The starting design is an antibody Fv, modelled against a bacterial integron gene cassette protein.

Target: MSEYKFTQYFENDVLLKRPYLKKEWCIRVIQNPLKCEPQENNRFRFWGIIPEFDNKILRVITLENKTTIHNAFPDRRFKL

Starting design: VH: EVQLVESGGGLVQPGGSLRLSCAASEFTIKKAFMSWVRQAPGKGLEWVSVIVSDDIILYADSVKGRFTISRDSSKNTLYLQMNSLRAEDTAVYYCARGDVYRGFDYWGQGTLVTVSS VL: DIQMTQPPSPLFASVGDRVTITCRASQSIFYNLAWYQQKPGKAPKLLIYKASTLQSGVPSRFSGSGSETEFTLTISSLQPDDFATYYCQQVGVRSPTFGQGTKVEIK

Predicted complex (target, then binder):
Amino acid sequence: MSEYKFTQYFENDVLLKRPYLKKEWCIRVIQNPLKCEPQENNRFRFWGIIPEFDNKILRVITLENKTTIHNAFPDRRFKL
Amino acid sequence: EVQLVESGGGLVQPGGSLRLSCAASEFTIKKAFMSWVRQAPGKGLEWVSVIVSDDIILYADSVKGRFTISRDSSKNTLYLQMNSLRAEDTAVYYCARGDVYRGFDYWGQGTLVTVSS
Amino acid sequence: DIQMTQPPSPLFASVGDRVTITCRASQSIFYNLAWYQQKPGKAPKLLIYKASTLQSGVPSRFSGSGSETEFTLTISSLQPDDFATYYCQQVGVRSPTFGQGTKVEIK
């Protein structure tokens, strides 16, 4: 069973800025992404569709292990 | 009750083209994830393509560059344009509705495409 | 791509039997798995999604279990209507894939 964690930044900043976000959405995106790629600082970014949120694309950013969520936000500019 | 009705199948020579249609009722096709799934005679199921939005369209590697999925929201109809057809494209083609978490909850009856010299 | 493997067909059974069909994923798909029933000349019918959630209208004798790479469809007491081919599917927008199917035939 995969364990998912959230950084203090996610808990104390991201969720306060974006109270509509659900932690379960972030996990679903990581498990079934449209796209995943590395980014700076040994992090990974994932994109996925959130049906409950008008099929908006959510970008989810994890630490190197791909299971510790650091950031998430709607990404209107995402193209495959 | 949700209904999906495919049409446009038939016999075509290799290298030919066909356009499949799928008319949807009892739901708005623009708000749904719509797929084509095919089944060669006596074989299993093979996903072909999905349209999630006008900006998010995916294809199986076996059909990329040859097949184009599209929809017409005013007619509530899904399409599959099939070009450069090959014998291995011979199959019953199903139109299916689904979301990323449930798989395909509604299927049409299928339309047969036969690619033969 | 993720490959889905089902045991060789056919699986022979009698009415009343407990039938178990397995499905293995080549890598973890967590619980993102669906099961379908298909009869000759008909479209597939969704039975189970998210590995264990029963689709509306599907008899309770059908159940699903498993996660990660190993999954099981169980028919608790096989009925005449249950002789069919069963497919597992990795669910997702990116490269959904099906197992090759397991045909349940009368013994």

Numbering runs sequentially along each chain. VH Phe33 and Val52 rest on target Ile49, while CDR-H3 reaches Arg28, Asn32 and Pro51. VL covers the target from Gln31 to Leu34. All structures and outcomes here are computed, not measured.

## Mutant 1

Q: What happens to binding with VH F33M, VH R102Y and VL V91N?

A: It likely goes up, and all three carry forward. In CDR-H1, Met33 keeps target Ile49 but leaves Asn55. In CDR-H3, Tyr102 hydrogen-bonds to target Arg28 and Glu52, where arginine had no steady partner. VL Asn91 retains the backbone bond to target Asn32. The credit cannot be divided.

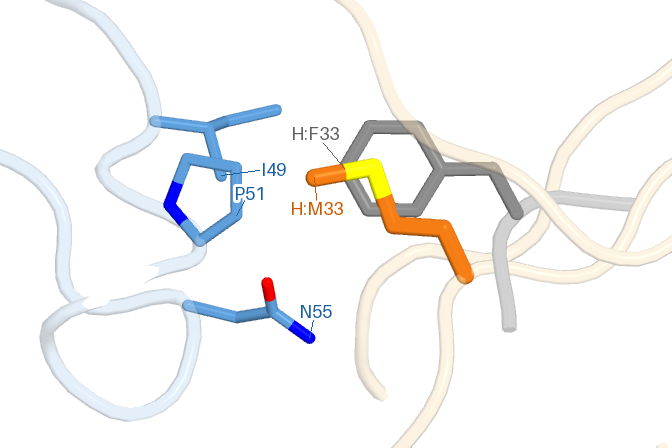
VH F33M near target Ile49, Pro51 and Asn55, with the old side chain gray, the new orange and the target blue. These views use one predicted model apiece and draw its polar contacts as dashes; some don't hold up in repeat predictions, and the text doesn't count them.

## Mutant 2

Q: What is the expected outcome of VH L58V with VL F30Y?

A: Probably unchanged binding, so neither is kept. The shorter VH Val58 nearly loses target Leu80, while VL Tyr30 lies against target Gln31 just as phenylalanine does.

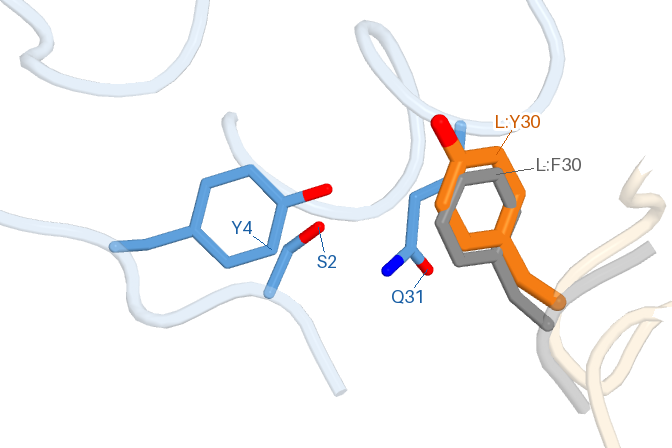
VL F30Y near target Tyr4 and Gln31.

## Mutant 3

Q: Does VH V100D with VH Y102W bind more tightly than the best design so far?

A: No, predicted binding is weaker, and both are dropped. The Fv docks differently. Asp100 trades valine's backbone bond to target Asn32 for a salt bridge with Arg18, and Trp102 leaves target Arg28 and Glu52 for Phe73, Arg76 and Arg77.

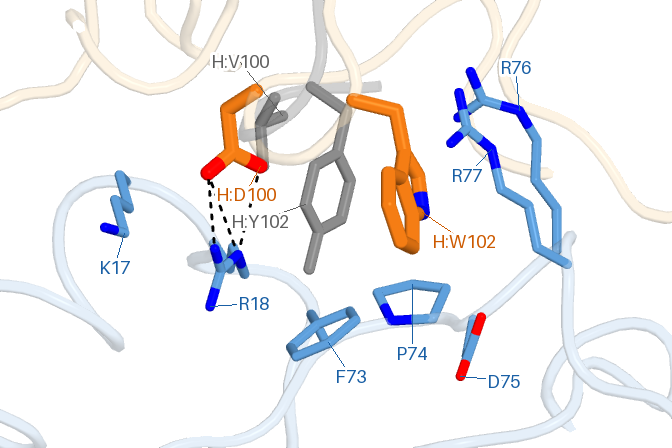
VH V100D and Y102W near target Arg18, Phe73 and Arg77, with the old binder laid onto the new pose.

## Mutant 4

Q: Is VL K50R a stronger binder?

A: Yes, it is predicted stronger, and the change stays. Lysine in CDR-L2 has no steady contact, whereas arginine grazes target Arg28 and Gln31. VL Asn32 also gains a hydrogen bond to the target's Gln31 backbone, so the benefit may be indirect.

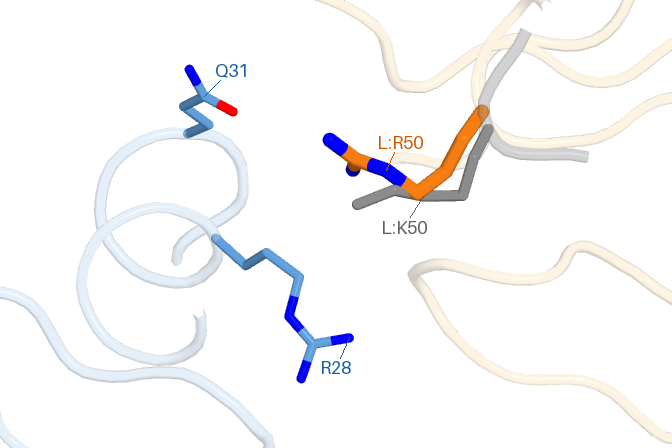
VL K50R near target Arg28 and Gln31.

## Mutant 5

Q: Would VH D99I with VL V93W hurt the grip?

A: Yes, the predicted loss is large, and both are discarded. VH Asp99 sits against target Pro51, and VL Val93 against Leu34 with a backbone bond to Asn32. The mutant has no reliable placement, perhaps because tryptophan crowds that close fit.

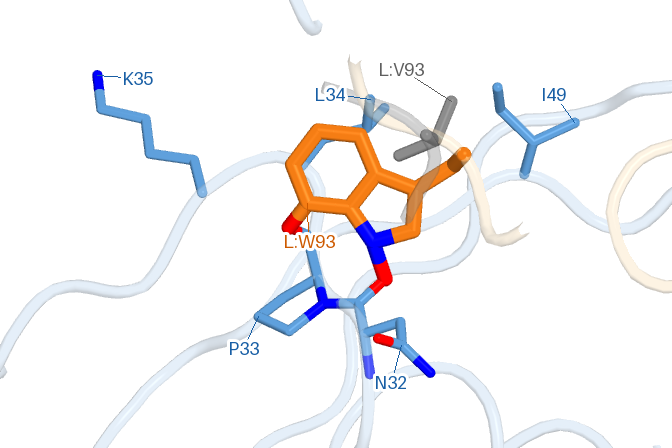
VL V93W near target Asn32, Leu34 and Ile49.

## Mutant 6

Q: Would VH A32S with VH G98S strengthen the grip?

A: Yes, modelled binding strengthens, and both are kept. Ser32, like alanine, only brushes target Asn55, and position 98 still has no steady contact. CDR-H3 seems to resettle: Val100 gains target Ile49 and Pro51, although Tyr101 and Tyr102 each lose a hydrogen bond. The serines may act through loop shape.

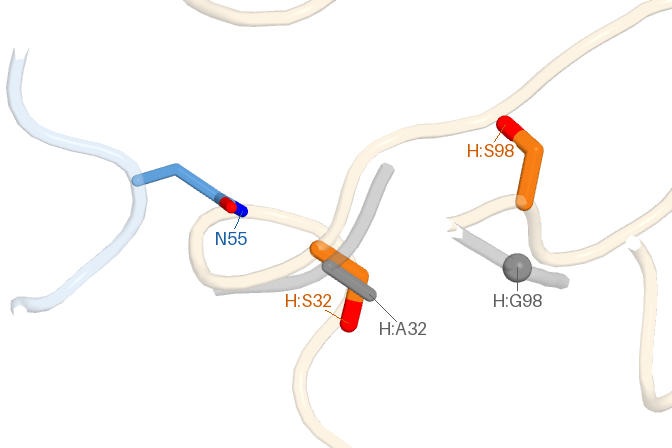
VH A32S and G98S, with target Asn55.

## Mutant 7

Q: What happens to binding with VH K31R, I56V and Y101E?

A: It likely falls sharply, and none is kept. The pose shifts, and Arg31, like lysine, hardly reaches the target. Ile56 in CDR-H2 fits against target Leu34, Ile57, Phe78 and Leu80, a hydrophobic patch that the smaller valine only skims. Glu101 adds a salt bridge to tyrosine's contact with target Arg28, which does not rescue the mutant.

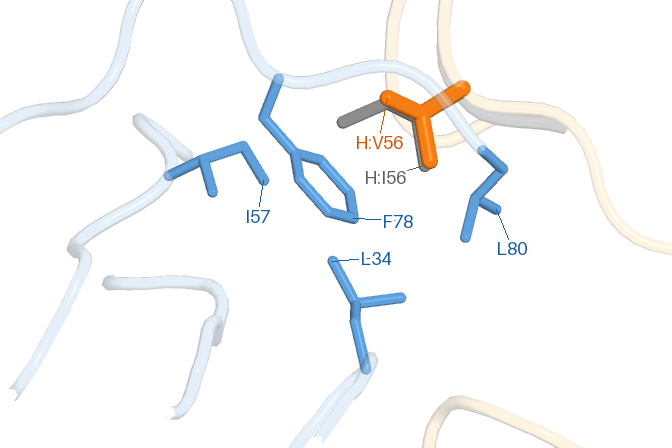
VH I56V near target Leu34, Ile57, Phe78 and Leu80.

## Mutant 8

Q: What is the expected outcome of VH Y102L, VL N91S and VL R94A?

A: Probably much weaker binding, so all are dropped. VH Tyr102 by now just grazes target Glu52, but in CDR-L3, Asn91 bonds to target Asn32, and Arg94 lies along Leu34 and hydrogen-bonds to its backbone. Alanine can offer no such side-chain bond, a plausible cause, though the mutant's placement is too uncertain to say.

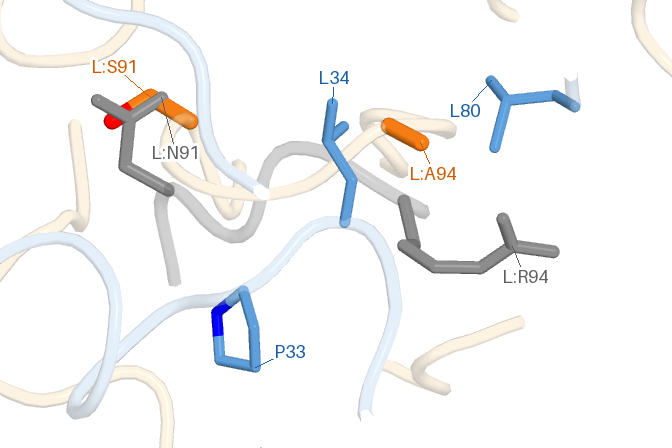
VL R94A and N91S near target Pro33, Leu34 and Leu80.

## Mutant 9

Q: Does VH S32D with VL F30E and VL Y31S bind more tightly than the best design so far?

A: No, predicted binding is far weaker, and none survives. VH Ser32 and VL Tyr31 touch the target only lightly, but VL Phe30 covers target Gln31. No dependable pose emerges. Losing two rings or adding two negative charges could be responsible.

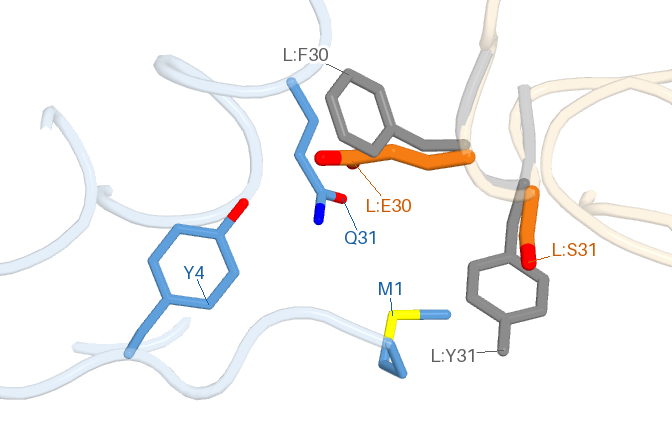
VL F30E and Y31S near target Met1, Tyr4 and Gln31, laid onto the earlier pose.

## Mutant 10

Q: Is VH D55S with VH Y101R a stronger binder?

A: Yes, it is computed to be stronger, and both carry forward. Position 55 makes no steady contact either way. Where tyrosine rests on target Arg28, Arg101 also reaches Pro51 and forms a salt bridge with Glu52. That pairing plausibly outweighs the like charge of Arg28, though neither change is tested alone.

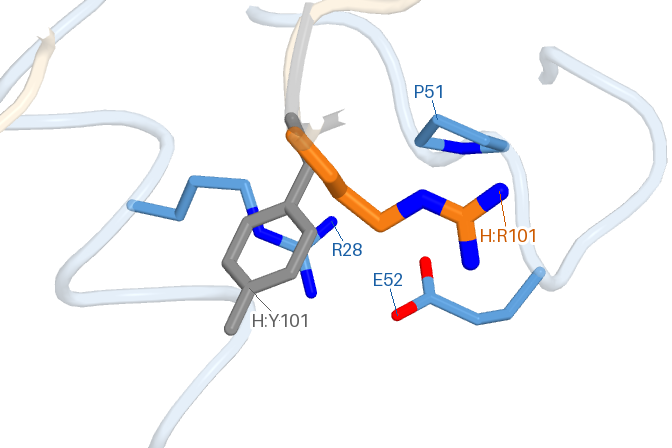
VH Y101R near target Arg28, Pro51 and Glu52.

## Mutant 11

Q: Would VH D99Y with VH R101G hurt the grip?

A: Yes, the expected weakening is severe, and both are dropped. No convincing pose is found. Glycine removes the side chain that pairs with target Glu52, and tyrosine may be too bulky for aspartate's place beside target Pro51.

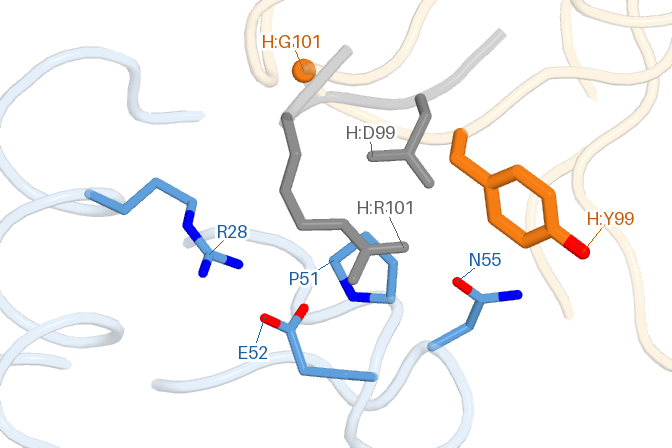
VH R101G and D99Y near target Arg28, Pro51 and Glu52.

## Mutant 12

Q: Would VH M33F with VH R101G strengthen the grip?

A: No, the predicted grip is much weaker, and neither stays. The Arg101 salt bridge is again removed, and a ring replaces the methionine on target Ile49. With the docking uncertain, either could be to blame.

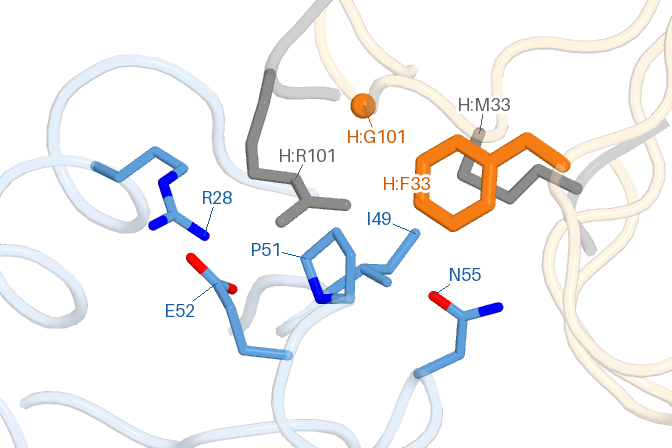
VH R101G and M33F near target Ile49, Pro51 and Glu52, laid onto the earlier pose.

## Mutant 13

Q: What happens to binding with VH V52Y and VL R94I?

A: It likely drops steeply, so both are discarded, and the Fv has no trustworthy placement. Tyrosine may overfill VH Val52's spot on target Ile49, while isoleucine lacks VL Arg94's hydrogen-bonding tip for the target's Leu34 backbone.

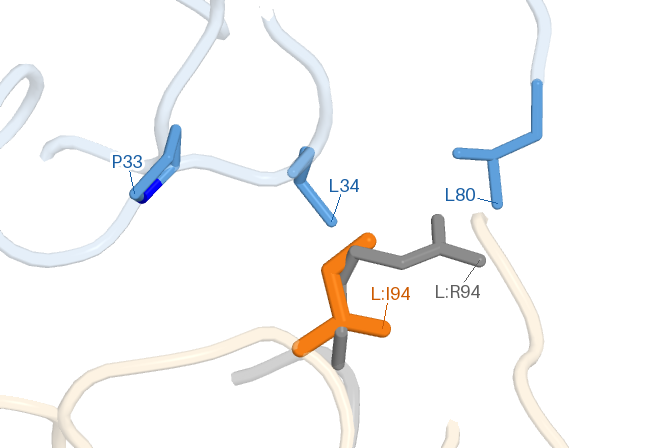
VL R94I near target Pro33, Leu34 and Leu80, laid onto the earlier pose.

## Mutant 14

Q: What is the expected outcome of VH M33Y?

A: Probably greatly diminished binding, so methionine stays. Tyr33 keeps target Ile49 and adds Asn55, but VH Val100 loses Ile49 and VL Val93 stops packing against target Asn32. A rigid ring seems to disturb neighbours that flexible methionine accommodates.

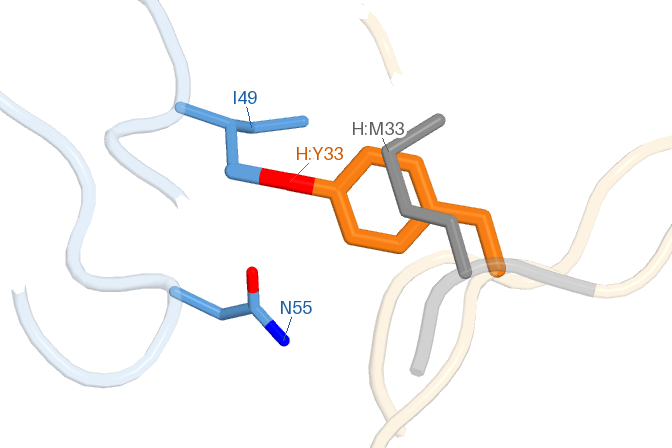
VH M33Y near target Ile49 and Asn55.

## Mutant 15

Q: Does VH M33P with VL N91V bind more tightly than the best design so far?

A: No, modelled binding is far weaker, and neither is kept. VL Val91 preserves the backbone bond to target Asn32, but VH Pro33 touches target Asn55 instead of Ile49, which VH Val100 also loses. Uncovering that hydrophobic residue probably contributes.

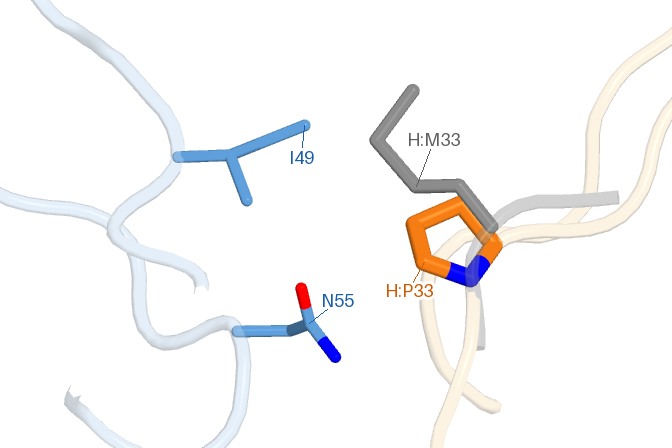
VH M33P near target Ile49 and Asn55.

## What the target wants

The best design is mutant 10, predicted to bind far better than the start, with a confidently modelled interface. It carries VH A32S, F33M, D55S, G98S, Y101R and R102Y, plus VL K50R and V91N.

Final design: VH: EVQLVESGGGLVQPGGSLRLSCAASEFTIKKSMMSWVRQAPGKGLEWVSVIVSDSIILYADSVKGRFTISRDSSKNTLYLQMNSLRAEDTAVYYCARSDVRYGFDYWGQGTLVTVSS VL: DIQMTQPPSPLFASVGDRVTITCRASQSIFYNLAWYQQKPGKAPKLLIYRASTLQSGVPSRFSGSGSETEFTLTISSLQPDDFATYYCQQNGVRSPTFGQGTKVEIK

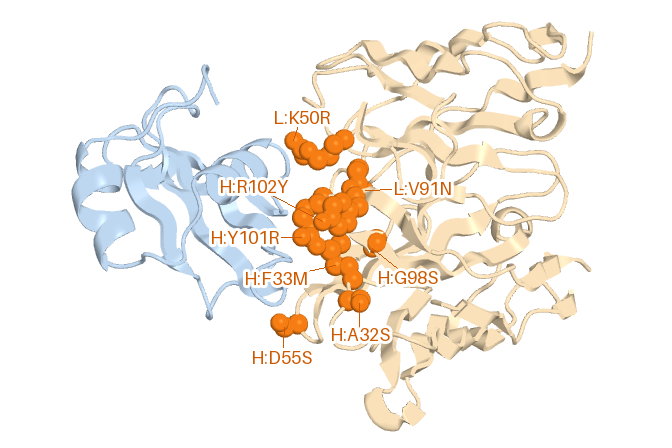
The final complex, with the target pale blue, the binder pale orange and changed side chains as orange spheres.

The predictions favor non-aromatic, hydrophobic side chains around target Ile49: VH Met33, Val52 and Val100. VH Ile56 and Leu58 cover target Phe78 and Leu80, though valine seems tolerable at 58. At target Pro51 and Glu52, the favored pair is a compact VH Asp99 and a long, positive Arg101.

Along target Gln31 to Leu34, the predictions favor a ring at VL 30, a small hydrophobic residue at VL 93, and hydrogen bonds from VL Asn32, Asn91, Val93 and Arg94, supported by VL Arg50.

The clearest thing to avoid is tyrosine at VH 33. On weaker evidence from combined changes, the predictions also disfavor proline there, extra bulk at VH 52, VH 99 or VL 93, a smaller VH 56, acidic residues at VH 100 or 101, and removing the arginine at VH 101 or VL 94.